Q: The target is a phosphoesterase from Bacteria candidate phyla: MKIGIISDTHDHRNYVKKAMEIFSNEGCSWVLHAGDYVAPFIIEDMKKFKFSFIGVFGNNDGEKEGLINAVSGFGQIEPSPYSFILNDKKFLLMHKPLKLEEKIGEYQIIIYGHTHKRLVEKKGNSLIINPGEACGWLFNQPSIAILDMENEEVIIIEL

The starting minibinder is: MPSLVSVLFQVMREMRRARRRGRRALSVASVVAAVRRMLRPFSRRYRVSYYLTSSGTIIFIVRRRGRGRRRRRRRRRAIIFQIPLR

A model of the two together, with the target as the first chain:
């Protein structure tokens, strides 16, 4: 099982479409979004592909009703932080990495956004992932991540 | 023919297995040699570079080889993965 991980898309529709194509071509069955969409049309671009989807809201997501309506029937977007079980692993999906050190060991996979800076780090039993900014607006290094659940391995892919 | 991404995951699995079999950390030289060997089918189109972090992890950067007017300005896309030595 492969999981596509994307964050901080900030209305960059072309990079979102490219990211979805990469996830589809690499056989991802799930997409996780760590927040800052910002407009609902980002969701419409993702719905054109057949993924299971979980997201959280970011600090710039003011159109929450629009985002919830857009994701209906496709997946869900929840307040950050949001925990769930996927493939027998405990996930924590958040936008801001608040109290991150306190989460180490409790969750097997921790995903966050907000900083726009890529990170892949193993601390104790927790694998911590920031896919970077998909938008490229802040650092001009647009990126996504793919998680392979078989061995908990992560690859970062620039857009 | 398998995609570059699928081969990179295979590389990472093989290095994890090697780490688990040994009583000592993997050497930088042995990991770099193994990664380059496994990525040899892609070497015409891709360049592999790496660096070592202070925590004992090798960060690998796989970039398409650039040519002509689409070099640095178009930012050649990288694929990035890491191999812990321990």
């Amino acid at each position: 099982m492969k999981i596509g991980i994307i964050s901080d898309t900030h209305d960059h529709r072309n990079y979102v479409k490219k990211a979805m194509e990469i996830f589809s071509n690499e056989g991802c069955s799930w997409v996780l979004h760590a927040g800052d969409y910002v407009a609902p049309f980002i969701i419409e671009d993702m719905k054109k592909f057949k993924f299971s989807f979980i997201g959280v809201f970011g600090n710039n997501d003011g159109e929450k009703e629009g985002l919830i309506n857009a994701v209906s029937g496709f997946g869900q977007i929840e307040p950050s932080p949001y925990s769930f079980i996927l493939n027998d692993k405990k996930f924590l999906l958040m936008h801001k990495p608040l109290k991150l050190e306190e989460k180490i060991g409790e969750y097997q996979i921790i995903i966050y956004g907000h900083t726009h800076k890529r990170l892949v780090e193993k601390k104790g039993n927790s694998l911590i992932i920031n896919p970077g900014e998909a938008c490229g607006w802040l650092f001009n290094q647009p990126s996504i991540a793919i998680l392979d659940m078989e061995n908990e391995e992560v690859i970062i892919i620039e857009l | 023919m398998p995609s570059l991404v699928s081969v990179l995951f295979q590389v990472m699995r093989e290095m994890r297995r090697a780490r688990r079999r040994g009583r000592r950390a993997l050497s930088v030289a042995s990991v770099v040699a193994a990664v380059r060997r496994m990525l040899r089918p892609f070497s015409r189109r891709y360049r592999v570079s790496y660096y070592l972090t202070s925590s004992g992890t090798i960060i690998f950067i796989v970039r398409r080889r650039g040519r002509g007017r689409r070099r640095r300005r178009r930012r050649r896309r990288a694929i990035i993965f890491q191999i812990p030595l321990r």

A: All structures and binding effects here are computed, not measured.

Q: Should the binder's A78W variant bind the target worse than the starting design?

A: Yes, it is predicted to be worse. On the binder's third strand, tryptophan keeps alanine's backbone hydrogen bonds to target E158 and reaches target R118 and I156. However, binder R63 loses its salt bridge to E158, and binder I80 its packing against I156. The bulky ring may displace better contacts than it makes.

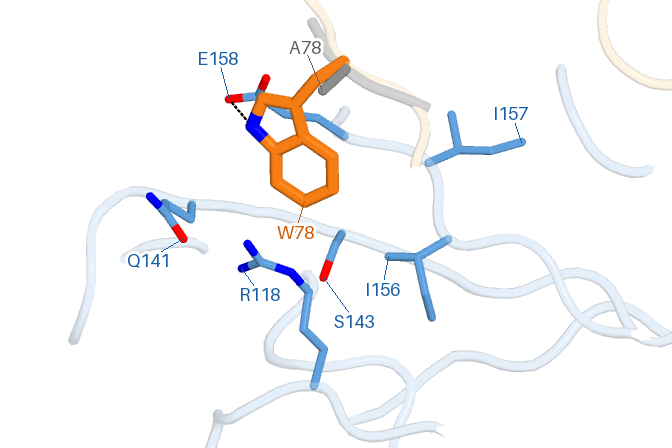
A78W near target R118, I156 and E158, with the old side chain gray, the new one orange and target residues blue. These views use one predicted model apiece and draw its polar contacts as dashes; some don't hold up in repeat predictions, and the text doesn't count them.

Q: Does L8V reduce binding?

A: No, it increases predicted binding, making this the best design so far. In the binder's first helix, leucine rests against target I155, while valine only grazes it. Binder V5 and I79 now meet I155, although binder M12 leaves it. The shorter side chain may let its neighbors settle around this hydrophobic residue.

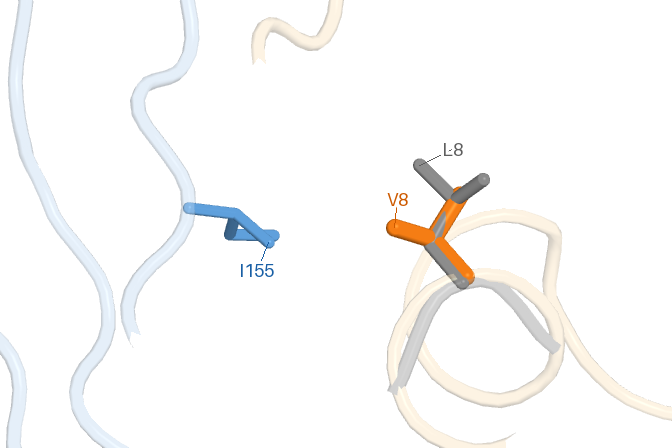
L8V beside target I155.

Q: With V8 carried forward, how does binding shift, if at all, with I79M?

A: It shifts downward in the prediction. This third-strand residue keeps target I155 and adds I157, but binder R16 loses a hydrogen bond to target N151, and binder I80 loses contact with target E158. Flexible methionine may fit less snugly than a branched side chain.

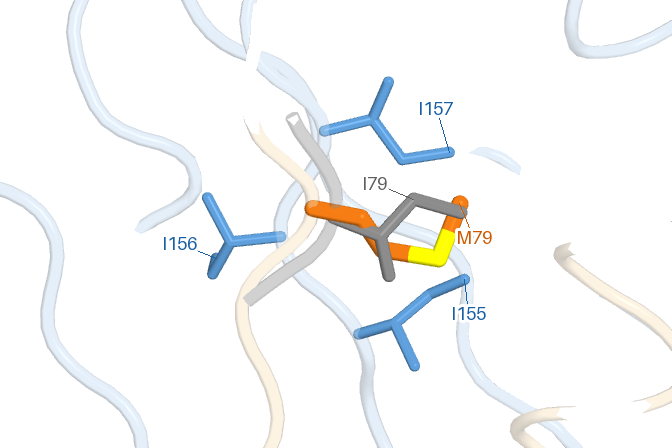
I79M with target I155, I156 and I157.

Q: Is I79V an improvement or a regression?

A: Neither; it is predicted to perform on par. Valine still lies against target I155, so isoleucine's extra carbon seems dispensable. The design keeps I79.

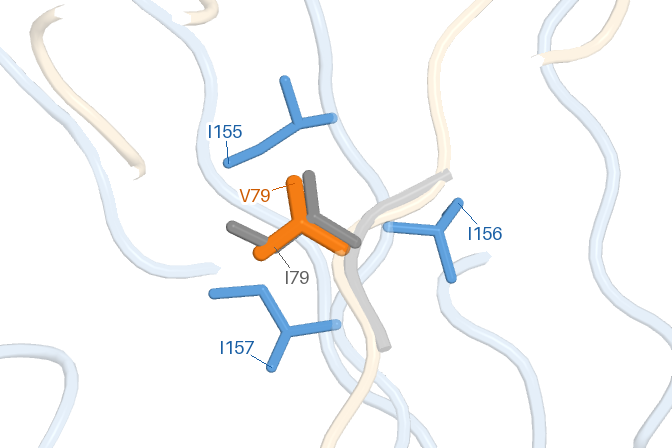
I79V with target I155, I156 and I157.

Q: Should R16M/R77P/A78L bind worse than the best design so far?

A: Yes, far worse by prediction. In the first helix, methionine still touches target N151 but gives up arginine's hydrogen bond there and its salt bridge to target E153. On the third strand, proline loses arginine's contacts with target I22 and I157, and leucine retains the backbone bond to target E158 without alanine's packing. Binder R76 replaces R63 in the salt bridge to E158. Proline lacks a backbone NH and could disturb the strand, but no mutation can be blamed individually.

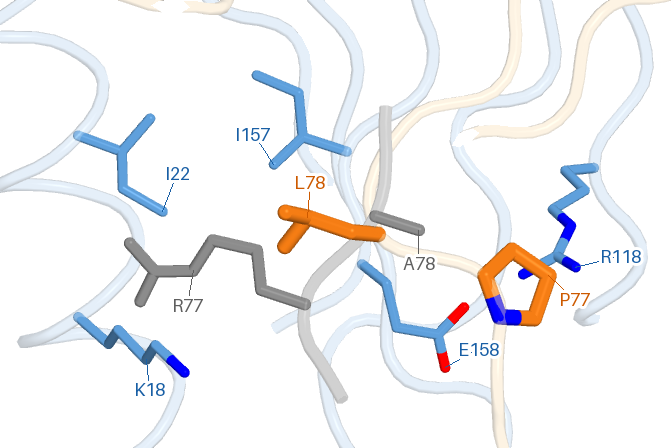
R77P and A78L near target I22, R118, I157 and E158.

Q: Does F9M/M12N/R74I reduce binding?

A: Yes, predicted binding falls sharply. In the first helix, F9 lies across target K2, I146, D148, E153, V154 and I155; methionine retains only K2, I146 and I155. N12 still meets target E153, while loop residue 74 loses its hydrogen bond to target Y15. Binder R13 also loses its salt bridge to target D148. Removing the broad aromatic ring is a plausible cause, though it is not isolated.

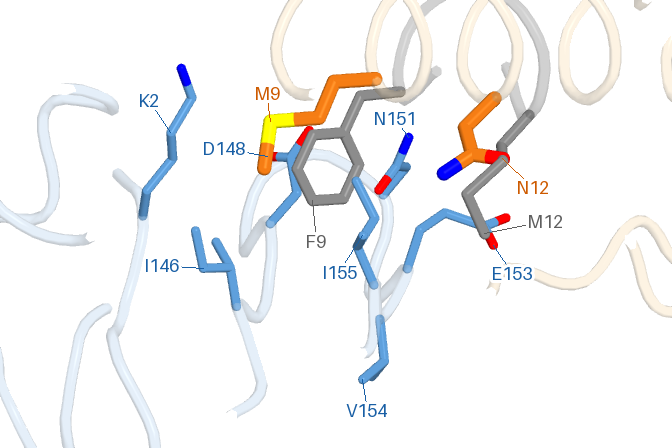
F9M and M12N near target K2, I146, D148, E153 and I155.

Q: How does binding shift with V8E?

A: It shifts far downward in the prediction, and the binder can no longer be placed reliably. There are no trustworthy new contacts to compare, but a charge beside hydrophobic target I155 would probably be costly to bury.

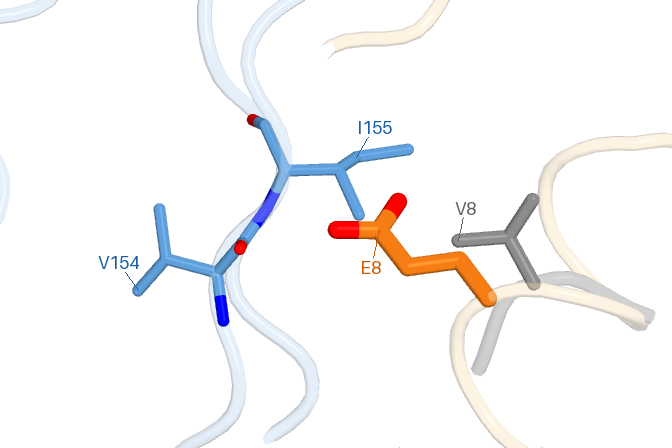
V8E, laid onto the earlier design's pose, near target V154 and I155.

Q: Is R74Y/R76A/I79L an improvement or a regression?

A: A predicted improvement, and it becomes the best design so far. In the loop, Y74 trades arginine's hydrogen bond to target Y15 for packing against target E21, while A76, like the arginine it replaces, only brushes the target. L79 spans target I155 and I157, where isoleucine meets just I155. Binder R75 also gains a backbone hydrogen bond to target K18. Better packing may explain the gain, but the credit belongs to the set.

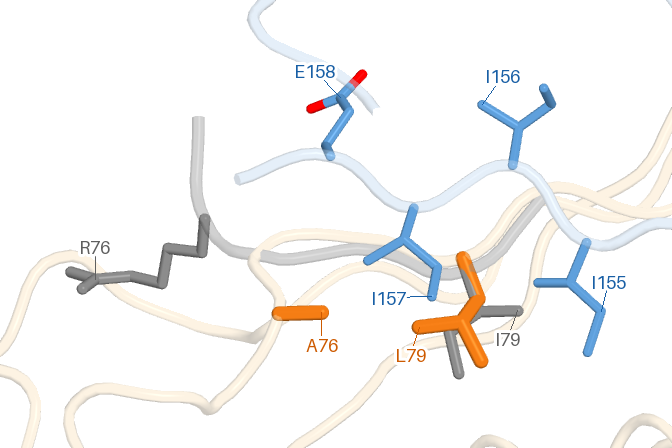
R76A and I79L near target I155, I157 and E158.

Q: With those mutations kept, should R73G bind worse?

A: No, it should bind about the same, and R73 stays. This loop arginine only skims target K18, and glycine skims K18 and E21, so there seems little to lose.

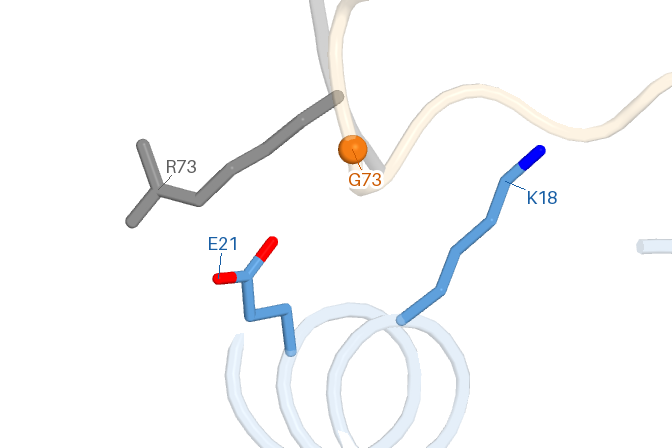
R73G near target K18 and E21.

Q: Does S6A/R63T/I80L reduce binding?

A: Yes, the prediction is weaker. Helix residue 6 remains at the fringe of target E26, and L80 preserves isoleucine's backbone bond and packing with target I156. On the second strand, threonine cannot replace R63's salt bridge to target E158, and binder L79 also slips off target I157. The lost salt bridge is a likely contributor, although the mutations come together.

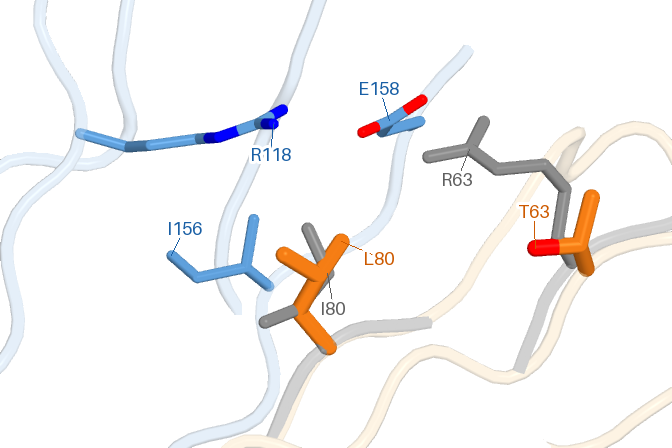
R63T and I80L near target R118, I156 and E158.

Q: How does binding shift with A76P?

A: Predicted binding doesn't shift, so A76 stays. Alanine lightly touches target I157 and E158, while proline sits more firmly against I157. The loop appears to accept the rigid ring without benefiting.

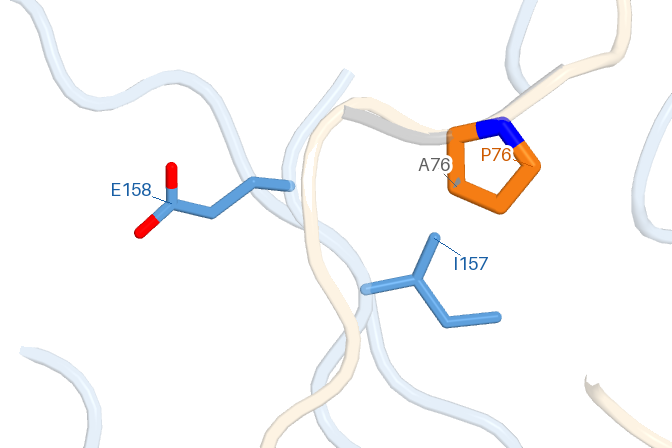
A76P beside target I157 and E158.

Q: Is S6A alone an improvement or a regression?

A: Neither, as modelled, and S6 stays. Both side chains make only glancing contact with target E26. This suggests that the loss with S6A/R63T/I80L comes from R63T, I80L or both.

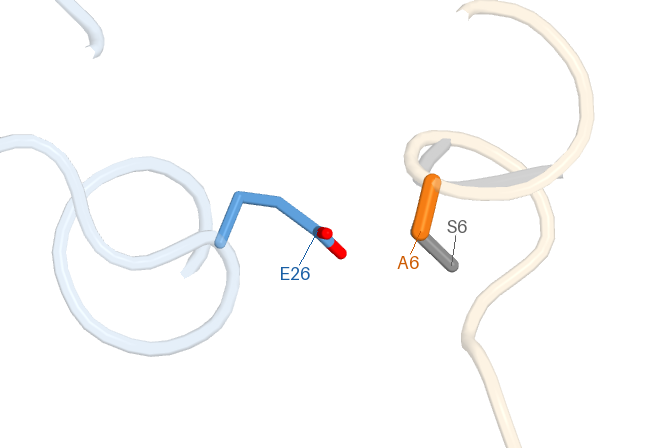
S6A near target E26.

Q: Should R77I bind worse than the best design so far?

A: Yes, it is expected to. In this design, R77 hydrogen-bonds to the backbones of target E158 and L159 and lies against both. Isoleucine loses all of that and rests against target K18 instead. Arginine's grip on the end of the target chain apparently outweighs any repulsion from the positive K18.

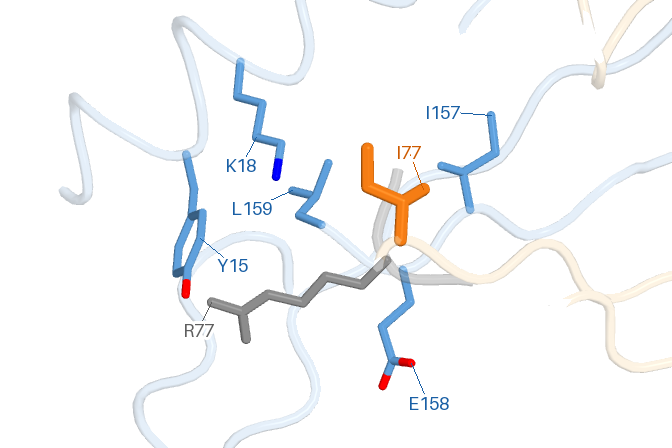
R77I near target K18, E158 and L159.

Q: Does L79V reduce binding?

A: No, predicted binding holds, and L79 stays. Valine keeps target I155 but loses I157, while binder V5 replaces V8 against I155. Reaching I157 therefore seems optional, and leucine alone may not account for the earlier gain.

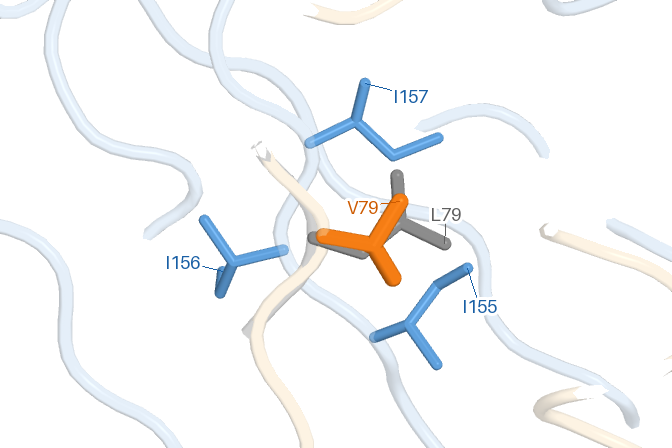
L79V with target I155, I156 and I157.

Q: How does binding shift with R73M?

A: It doesn't shift in the prediction, so the mutation is not kept. Methionine, like arginine, hardly meets target K18. Together with glycine, this suggests that position 73 contributes little.

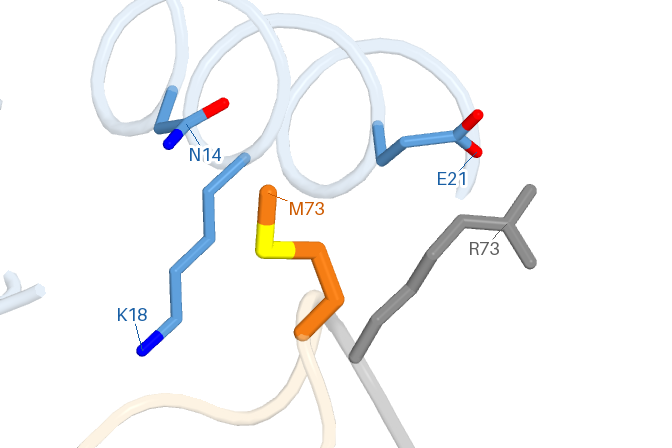
R73M near target N14, K18 and E21.

Q: Is Y74F an improvement or a regression?

A: Neither; the two are predicted to be level, and Y74 stays. Phenylalanine keeps the contact with target E21 and adds K18, so tyrosine's hydroxyl appears unnecessary.

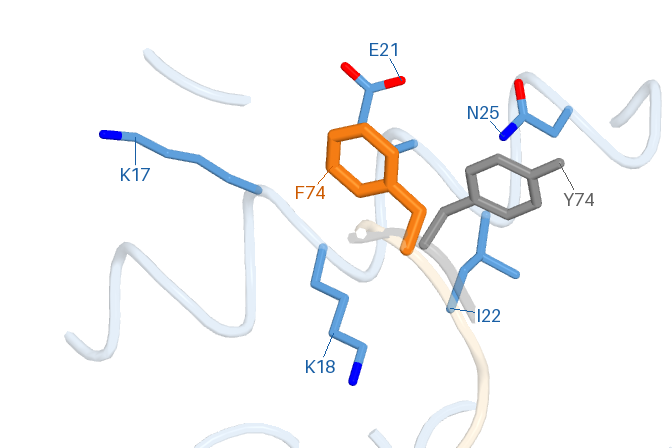
Y74F near target K18, E21 and I22.

Q: Should L79K bind worse than the best design so far?

A: Yes, it is predicted to be far worse. Lysine still touches target I155 but loses I157, and binder R77 loses its packing against target E158. A new salt bridge from binder R16 to target E153 does not compensate. As at position 8, a charge beside the target's isoleucines is probably unfavorable.

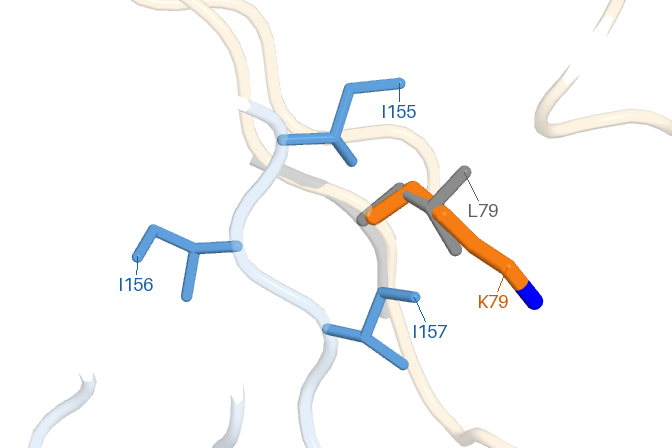
L79K with target I155, I156 and I157.

Q: Which design is best overall?

A: The one carrying L8V/R74Y/R76A/I79L, predicted to bind far better than the start, with a confidently modelled interface: MPSLVSVVFQVMREMRRARRRGRRALSVASVVAAVRRMLRPFSRRYRVSYYLTSSGTIIFIVRRRGRGRRRRRYRARALIFQIPLR

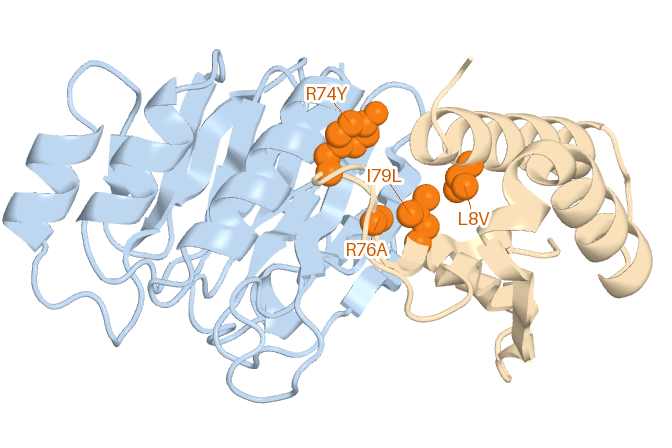
The final complex, with the target pale blue, the binder pale orange and side chains that differ from the start as orange spheres.

Q: What does this target want from a binder?

A: The predictions favor a strand paired with the target's last strand, through backbone bonds from binder 77 and 78 to target E158 and from binder 80 to target I156. They also favor hydrophobic cover for target I155: a small valine at binder position 8, and a branched side chain at 79, where valine matches either leucine or isoleucine.

Arginine is preferred to isoleucine at 77, and alanine to tryptophan at 78. Binder F9, with its broad contact, and R63, with its salt bridge to target E158, look worth keeping, though each is only changed alongside other residues. Either tyrosine or phenylalanine suits 74, and positions 6, 73 and 76 tolerate the substitutions tried.

The predictions disfavor charges at 8 or 79, methionine at 79 and bulk at 78. Added contacts are no guarantee of a gain, especially when neighboring residues lose theirs.